Design review of a minibinder against a cytochrome c domain-containing protein

A tyrosine on a helix of the target, a cytochrome c domain-containing protein from Gammaproteobacteria, meets both a strand and a helix of this 81-residue minibinder. All structures here are computed rather than measured, as is every verdict on whether a change helps, harms or maintains binding.

Target sequence: MPDWPKLAGQGSNYIAHQLKAFKSGERKDPVMTAQAAPLSDADIADISAYFSQQKSTPAAGSKDAVAVAEPLFRAGDAARGIPACASCHGPKGAGNPAAGYPRIGSQHAKYTAKQLTAYRAGERKVGPTGQMMAAVASKLTDDEIQALASYITGVQ

Starting binder sequence: MVRLTSRSGIRVSIRKERLPDGRTRFLVQNIDDPSIRRPIIIDPGDPPRKLLVLMRFVLFHVFGVMDAADVVRRARPFLLN

The two are predicted to dock like this:
């Protein structure tokens, strides 16, 4: 059961930035830091180019998650100040590399839940976009995190 | 072809094929789940390190091989020959 990210189809600049953040310890994950530690800048560029050109395949999400997750994904929750996930990440979760918003569509559900939980706990907030995600995730309940994770794995 | 087993028991095969244009295509595949497979294509001018780093990271990231560095070390004669 993977709880590390799919990199297939992710923006190359985002992959490179995250590998550097893991290597420096700025983004915390002992497994990813160990894997990134020996990488040179050239290695990171090669890895980023390789994975950005791979295709990502969606997994089946839970139908029960749709009722909770789809309104949050498409419209957010203005009462709690939660913006629509799609407003930054796009309606198919493809991201916006120019703005620094990564692809989230088709991502492993366990990874997505882990990251939303880490953002909510303040354990992941690297850079301005990480701070934005920490603020968004701070408003989410456990049930909403699980529902979004299940919904997003099926989004392409 | 070479077949390798990770410490946790993940079994992978690596095949290589010379392409007509001089590139080399390495196909990494999970033996027990062949739908998990990835090509790595290396140009003739690429440094050997590029293949080794990509192979290690693909084995770790796609195949879940936590000891990917050791698996690549064991495969090195095949990969670089």
């Amino acid at each position: 059961m993977p709880d590390w990210p799919k990199l297939a189809g992710q923006g190359s600049n985002y992959i490179a930035h995250q590998l550097k953040a893991f290597k420096s310890g700025e983004r915390k994950d002992p497994v990813m830091t160990a894997q990134a530690a020996p990488l040179s800048d050239a290695d990171i560029a090669d890895i980023s180019a390789y994975f950005s050109q791979q295709k990502s395949t969606p997994a089946a999400g839970s139908k029960d998650a749709v009722a909770v997750a789809e309104p949050l994904f498409r419209a957010g929750d203005a009462a709690r100040g939660i913006p629509a996930c799609a407003s930054c990440h796009g309606p198919k979760g493809a991201g916006n590399p120019a703005a620094g918003y990564p692809r989230i569509g088709s991502q492993h559900a366990k990874y997505t839940a882990k990251q939303l939980t880490a953002y909510r706990a303040g354990e992941r907030k690297v850079g301005p976009t990480g701070q934005m995600m920490a603020a968004v995730a701070s408003k989410l309940t456990d049930d909403e995190i699980q529902a979004l994770a299940s919904y997003i794995t099926g989004v392409q | 072809m070479v077949r390798l087993t990770s410490r946790s028991g993940i079994r992978v095969s690596i095949r290589k094929e010379r392409l007509p244009d001089g590139r080399t295509r390495f196909l990494v595949q999970n033996i027990d789940d062949p739908s998990i497979r990835r090509p790595i294509i290396i140009d003739p001018g690429d440094p050997p390190r590029k293949l080794l780093v990509l192979m290690r990271f693909v084995l770790f990231h796609v195949f879940g091989v936590m000891d990917a560095a050791d698996v690549v070390r064991r495969a090195r004669p095949f990969l670089l020959n």

That tyrosine, Y50, hydrogen-bonds to the backbone of P39 and rests against I40, both on the binder's fourth strand. From the binder's first helix, V53, L54, F57 and V58 cover a hydrophobic patch formed by target L19, I47, Y50 and F51. At one end of this helix, R49 and K50 meet the target's acidic D43 and D46. Toward the other, R56 and F60 reach target Q35, and H61 lies against target L7 and F51. This binder is the initial working design, and all changes refer to binder residues.

The first design, with I40V, R49P and L54F, is predicted to be very damaging. Proline removes the salt bridge to target D43, and valine only grazes target Y50. Phenylalanine keeps the leucine's partners, target D46, I47 and Y50, though its bulk may fit them less well.

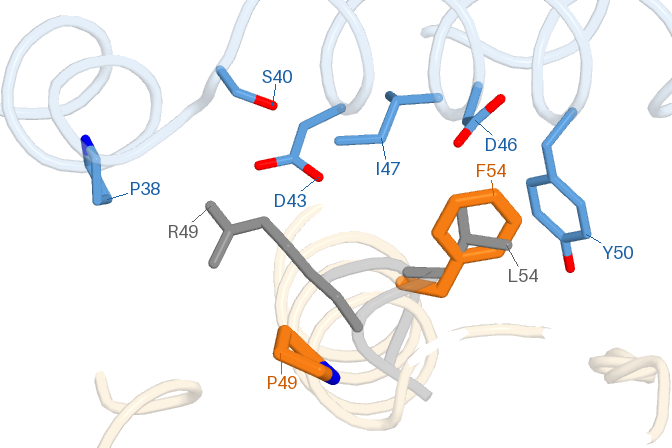
L54F and R49P near target D43, I47 and Y50, with old side chains gray, new ones orange and target residues blue. The close-ups each come from a single predicted structure, whose polar contacts are dashed; the text counts only contacts that most of the models share.

With R49W, R56M and F60L, predicted binding is greatly reduced, and the binder cannot be placed reliably. The arginines supply a salt bridge to target D43 and hydrogen bonds to target Q35, so exchanging both for hydrophobic residues may remove too much polar anchoring.

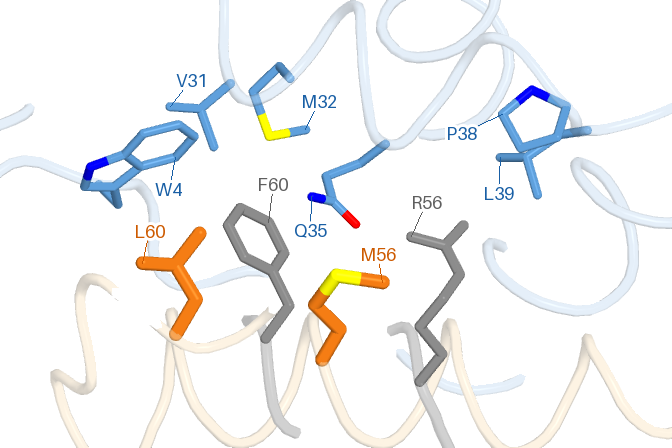
F60L and R56M beside target V31, M32 and Q35.

Combining R56M, F60W and V62A is predicted to be tolerated, without displacing the working design. Methionine gives up the hydrogen bonds to target Q35, and alanine loses target F51. Tryptophan spreads over target W4, M32 and Q35, which may compensate, or the lost contacts may matter little.

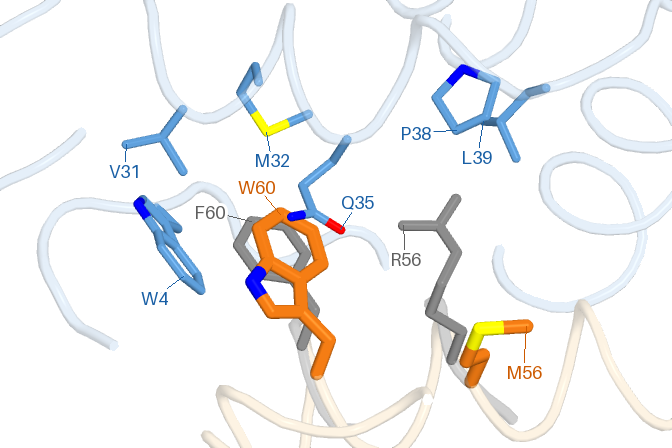
F60W and R56M near target W4, M32 and Q35.

The set I40R, K50M and F60L is computed to be strongly unfavorable. No dependable complex emerges to explain it, but the changes put a charge where isoleucine meets target Y50 and remove one beside target D46, both plausible mismatches.

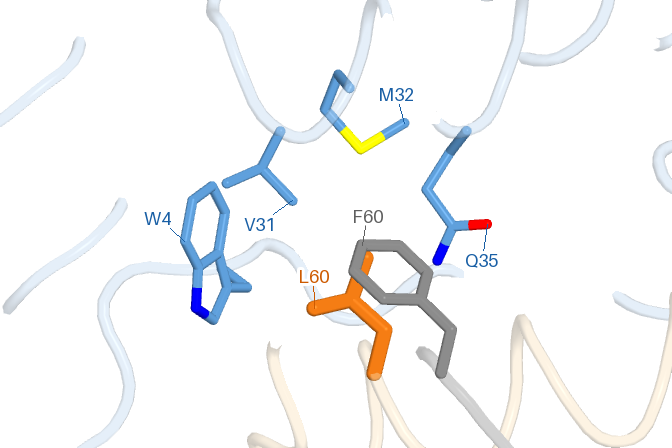
F60L with target W4, V31, M32 and Q35.

R38E, K50I and R56K sharply reduce predicted binding and leave the binder's position uncertain. Binder R38 only skims target Y50 and Q54, so the cost may lie in offering less positive charge to an acidic site, or in lysine failing to reproduce arginine's bonds to target Q35.

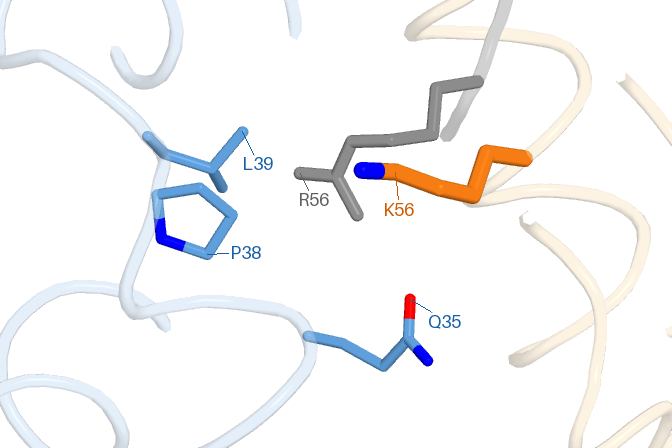
R56K beside target Q35, P38 and L39.

Predicted binding is essentially unchanged by R49K, V53K and M66T. Lysine 49 keeps the salt bridge to target D43. Lysine 53 trades valine's packing for another bridge to D43 and a hydrogen bond to the backbone of target P38. In a binder loop, threonine loses the methionine's contact with target W4.

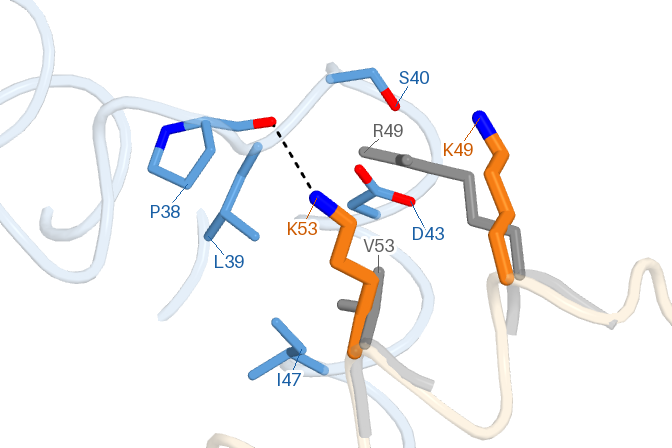
V53K and R49K near target P38, D43 and I47.

The pair R49K and F60W is computed to be neutral. The bridge to target D43 survives, and tryptophan adds target W4 to the phenylalanine's partners V31, M32 and Q35. Covering more surface here brings no evident gain, and the working design stays the same.

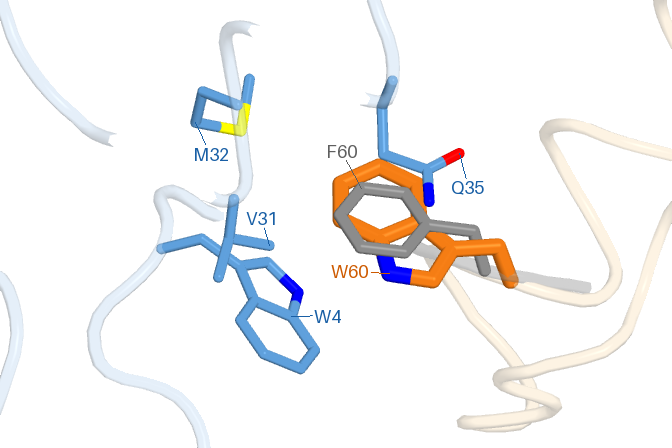
F60W among target W4, V31, M32 and Q35.

A design carrying I40M, V53D and L54A is predicted to be severely damaging, with no trustworthy binding geometry. Aspartate probably repels target D43, which the original valine touches, while alanine is likely too short to fill the leucine's place against target I47 and Y50.

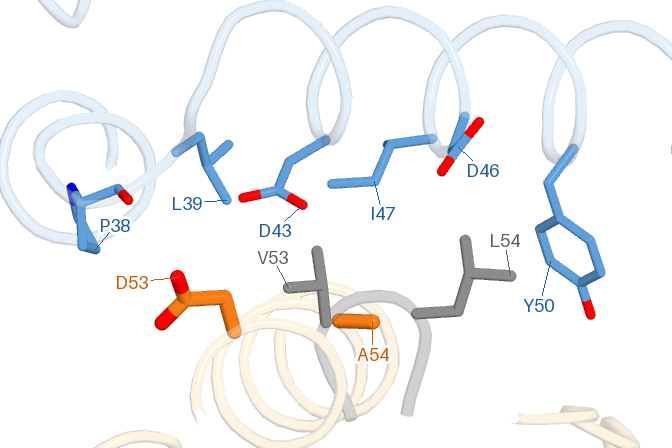
V53D and L54A near target D43, D46, I47 and Y50.

P39L, F60H and H61V together are predicted to be tolerated. The strand's bond to target Y50 persists, as suits a backbone interaction. Histidine 60 retains only target Q35, while valine 61 still touches target L7 and F51 and replaces a hydrogen bond to target P5 with a backbone bond to W4.

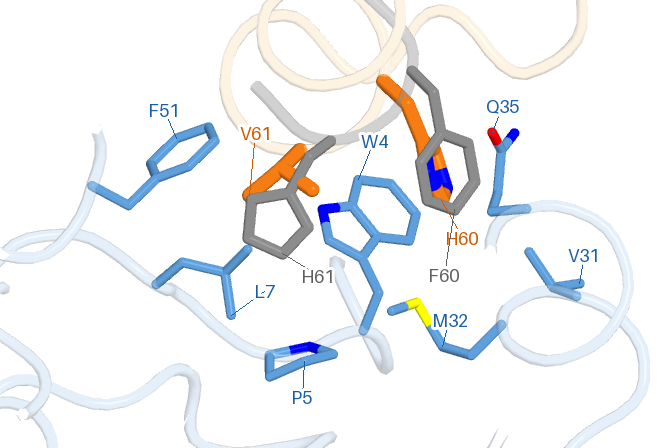
H61V and F60H beside target W4, P5, L7, Q35 and F51.

For L54Y, F57V and F60N, the computed outcome is highly unfavorable, and the complex is too uncertain to read. Enlarging binder position 54 while shrinking 57 could spoil the fit around target I47, which both original residues contact.

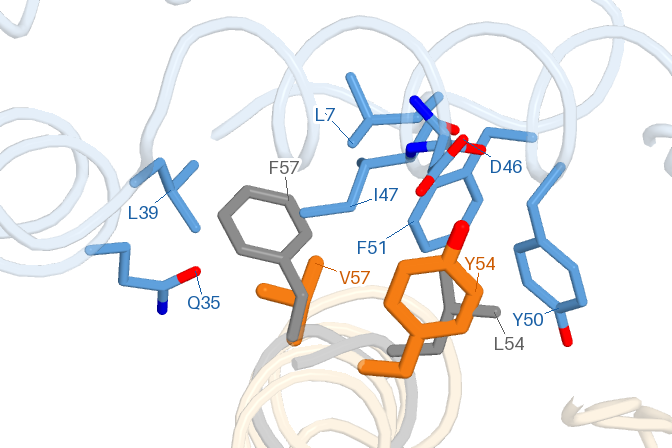
F57V and L54Y near target I47, Y50 and F51.

I40V with F57I leaves predicted binding about the same. Valine still rests on target Y50, and isoleucine holds target I47 and F51 while losing L19. An aromatic ring at binder position 57 therefore appears dispensable when a suitably shaped hydrophobic side chain replaces it.

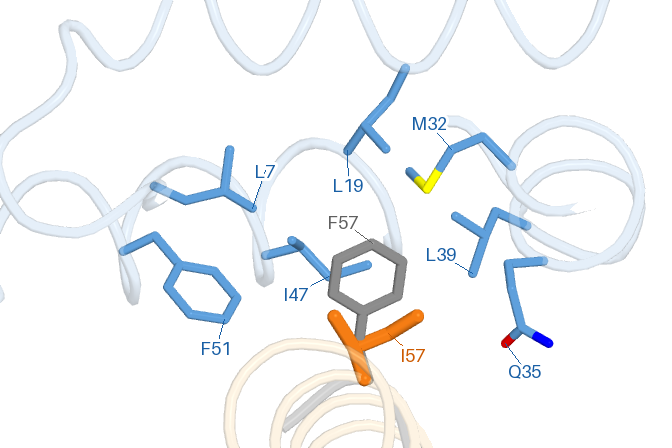
F57I with target L19, I47 and F51.

The changes P39I, K50Y and F60Q are predicted to be very damaging. Locally little seems amiss, since the strand still bonds to target Y50, the new tyrosine touches target D46 and glutamine hydrogen-bonds to target Q35. However, the binder shifts, separating its L54 from target D46 and I47 and its R56 from the Q35 backbone, which may explain the loss.

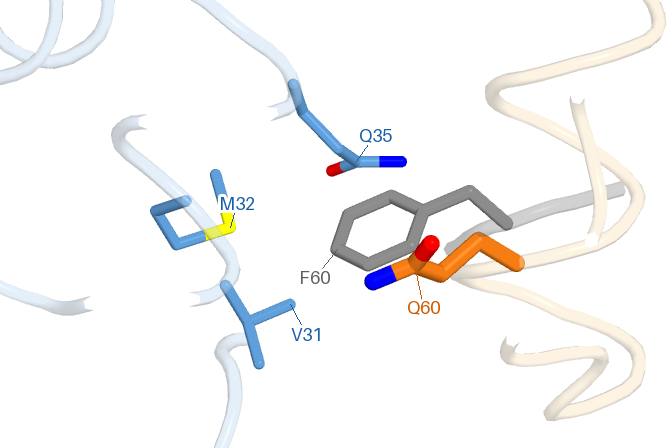
F60Q beside target V31, M32 and Q35.

Introducing I40Y and F60S is computed to make little difference. Tyrosine lies against target Y50, and serine replaces the ring's packing with a hydrogen bond to target Q35. The strand's backbone bond and one bond from binder R56 disappear, while binder F57 gains target Q35 and L39. Position 60 apparently need not be large.

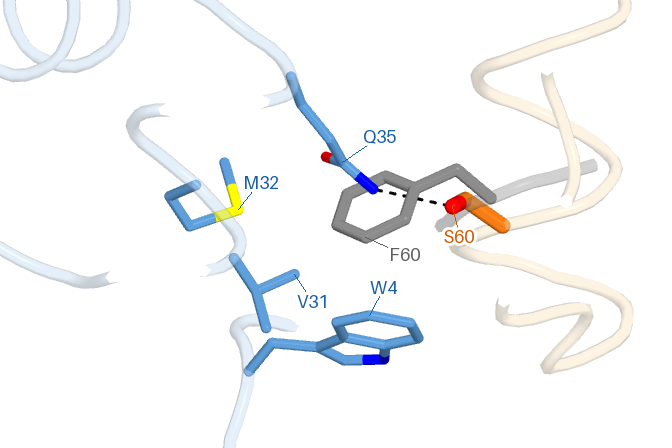
F60S near target W4, V31, M32 and Q35.

Predicted binding falls steeply with L54A, R56K and F57D, and no reliable arrangement is found. A likely cause is that aspartate brings a charge to target L19, I47 and F51 just as alanine strips away neighboring hydrophobic cover.

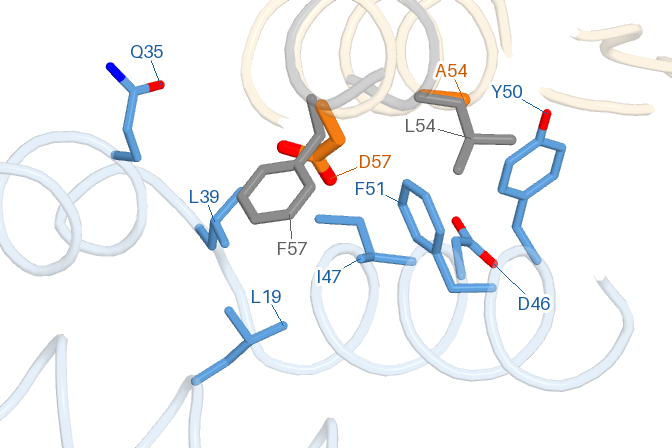
F57D and L54A, laid onto the working design's pose, near target L19, I47, Y50 and F51.

R49Y, F57Q and F60L are computed to be strongly unfavorable, with the binding mode unresolved. Tyrosine cannot form the salt bridge to target D43, and polar glutamine seems a poor substitute for phenylalanine against target I47 and F51.

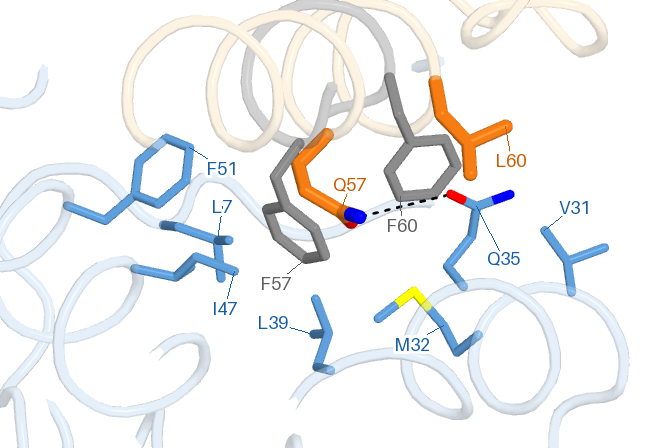
F57Q and F60L among target M32, Q35, I47 and F51.

The combination P39S, R49Y and K50H is predicted to be advantageous and becomes the working design. Serine keeps the backbone bond to target Y50, and histidine adds a hydrogen bond to target D46. Tyrosine makes no lasting contact, so the bridge to target D43 appears optional. Binder F57 gains target L7, Q35 and L39, although binder V53, L54 and R56 give up some contact. No single change can be credited.

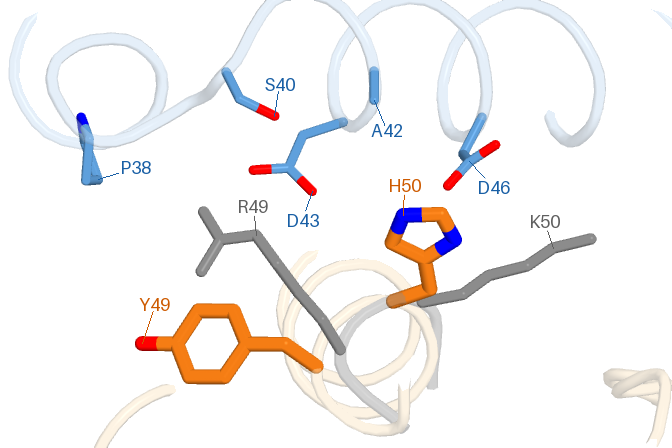
K50H and R49Y beside target A42, D43 and D46.

On this new background, H50F, F57Y and H61T greatly reduce predicted binding, leaving no credible placement. Phenylalanine cannot hydrogen-bond to target D46, tyrosine may push a hydroxyl into the hydrophobic patch, and threonine may not span the histidine's contacts with target L7, M32, Q35 and F51.

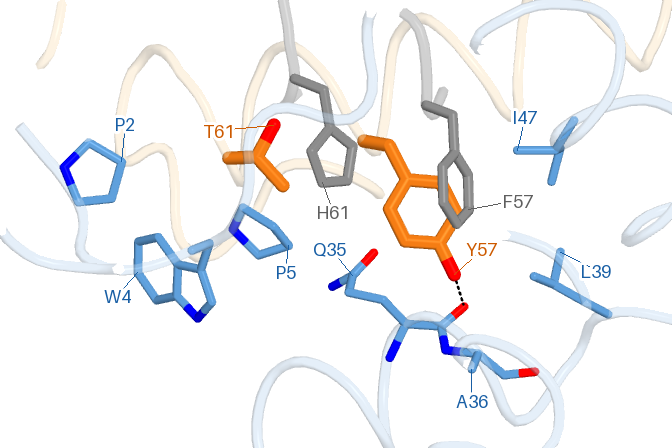
F57Y and H61T near target W4, P5, Q35 and I47.

Predicted binding is improved by R38A and H50K, and both are carried forward. Alanine loses a hydrogen bond to target Q54, and the restored lysine touches target D46 without the histidine's bond. Meanwhile binder V53, L54 and R56 regain target I47, D46 and the Q35 backbone, respectively, though binder V58 loses target F51 and H61 loses Q35. The helix may sit better overall, but the two changes cannot be separated.

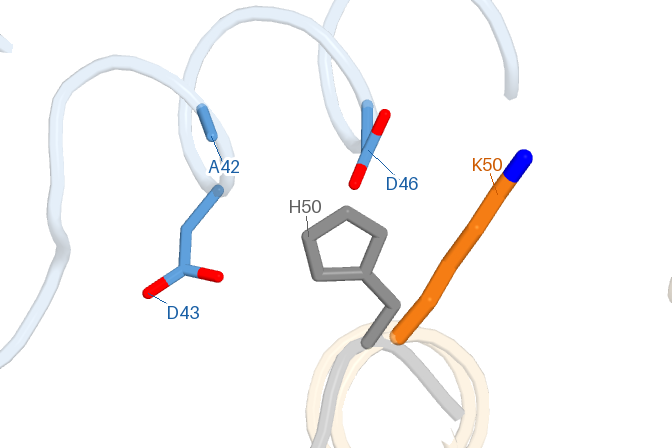
H50K with target A42, D43 and D46.

Adding L54N, F57L and F60W is predicted to be severely damaging, and the binder finds no convincing position. Since F60W is tolerated in earlier designs, suspicion falls on polar asparagine against target I47 and Y50, and on leucine covering less of the patch than binder F57.

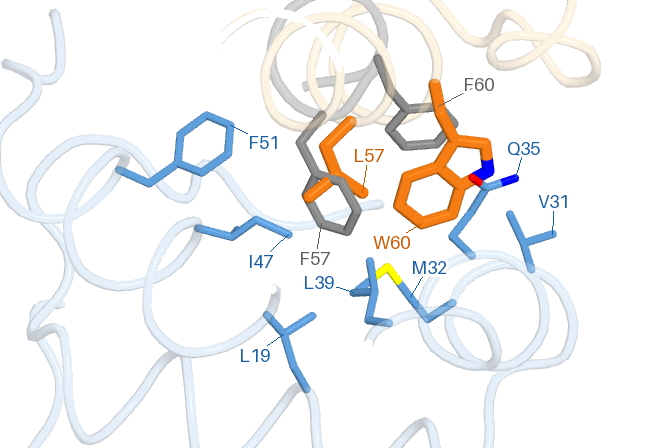
F57L and F60W near target L19, Q35, I47 and F51.

The best design overall carries R38A, P39S and R49Y, with the original lysine at position 50. Its predicted binding is greatly improved over the start, and its interface is modelled with confidence.

Final binder sequence: MVRLTSRSGIRVSIRKERLPDGRTRFLVQNIDDPSIRASIIIDPGDPPYKLLVLMRFVLFHVFGVMDAADVVRRARPFLLN

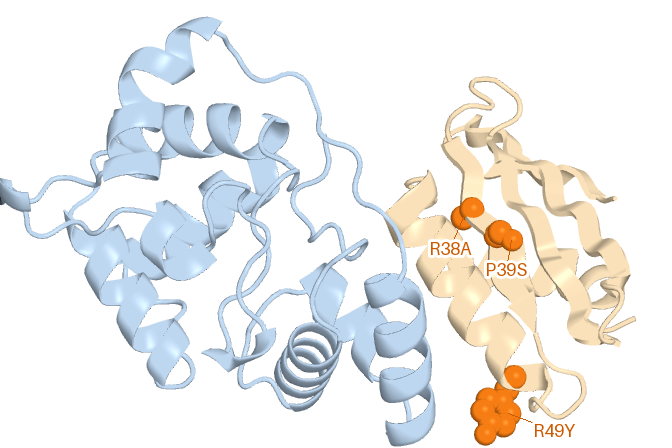
The whole final complex, with the target pale blue, the binder pale orange and R38A, P39S and R49Y as orange spheres.

The predictions favor a binder helix that lays L54 and F57, flanked by V53 and V58, over target I47, Y50 and F51. Every design replacing L54 fares much worse, and only isoleucine is tolerated in place of F57, although these changes always come with others. Small, polar or charged residues are best avoided at both positions, and extra bulk shows no benefit.

Around that core, the predictions favor lysine or histidine at binder position 50 beside target D46, rather than a hydrophobic residue or tyrosine, and valine or lysine rather than aspartate at 53. Binder R56 supplies hydrogen bonds to target Q35, though methionine is tolerated in one setting, and histidine or valine at 61 covers target L7 and F51. Position 60 accepts phenylalanine, tryptophan, histidine or serine, while leucine, asparagine and glutamine appear only in much poorer designs. On the strand, target Y50 is served by the backbone of binder position 39 and by isoleucine, valine or tyrosine at 40. The arginines at binder positions 38 and 49 can go, so the predictions favor varying these edges while preserving the hydrophobic center.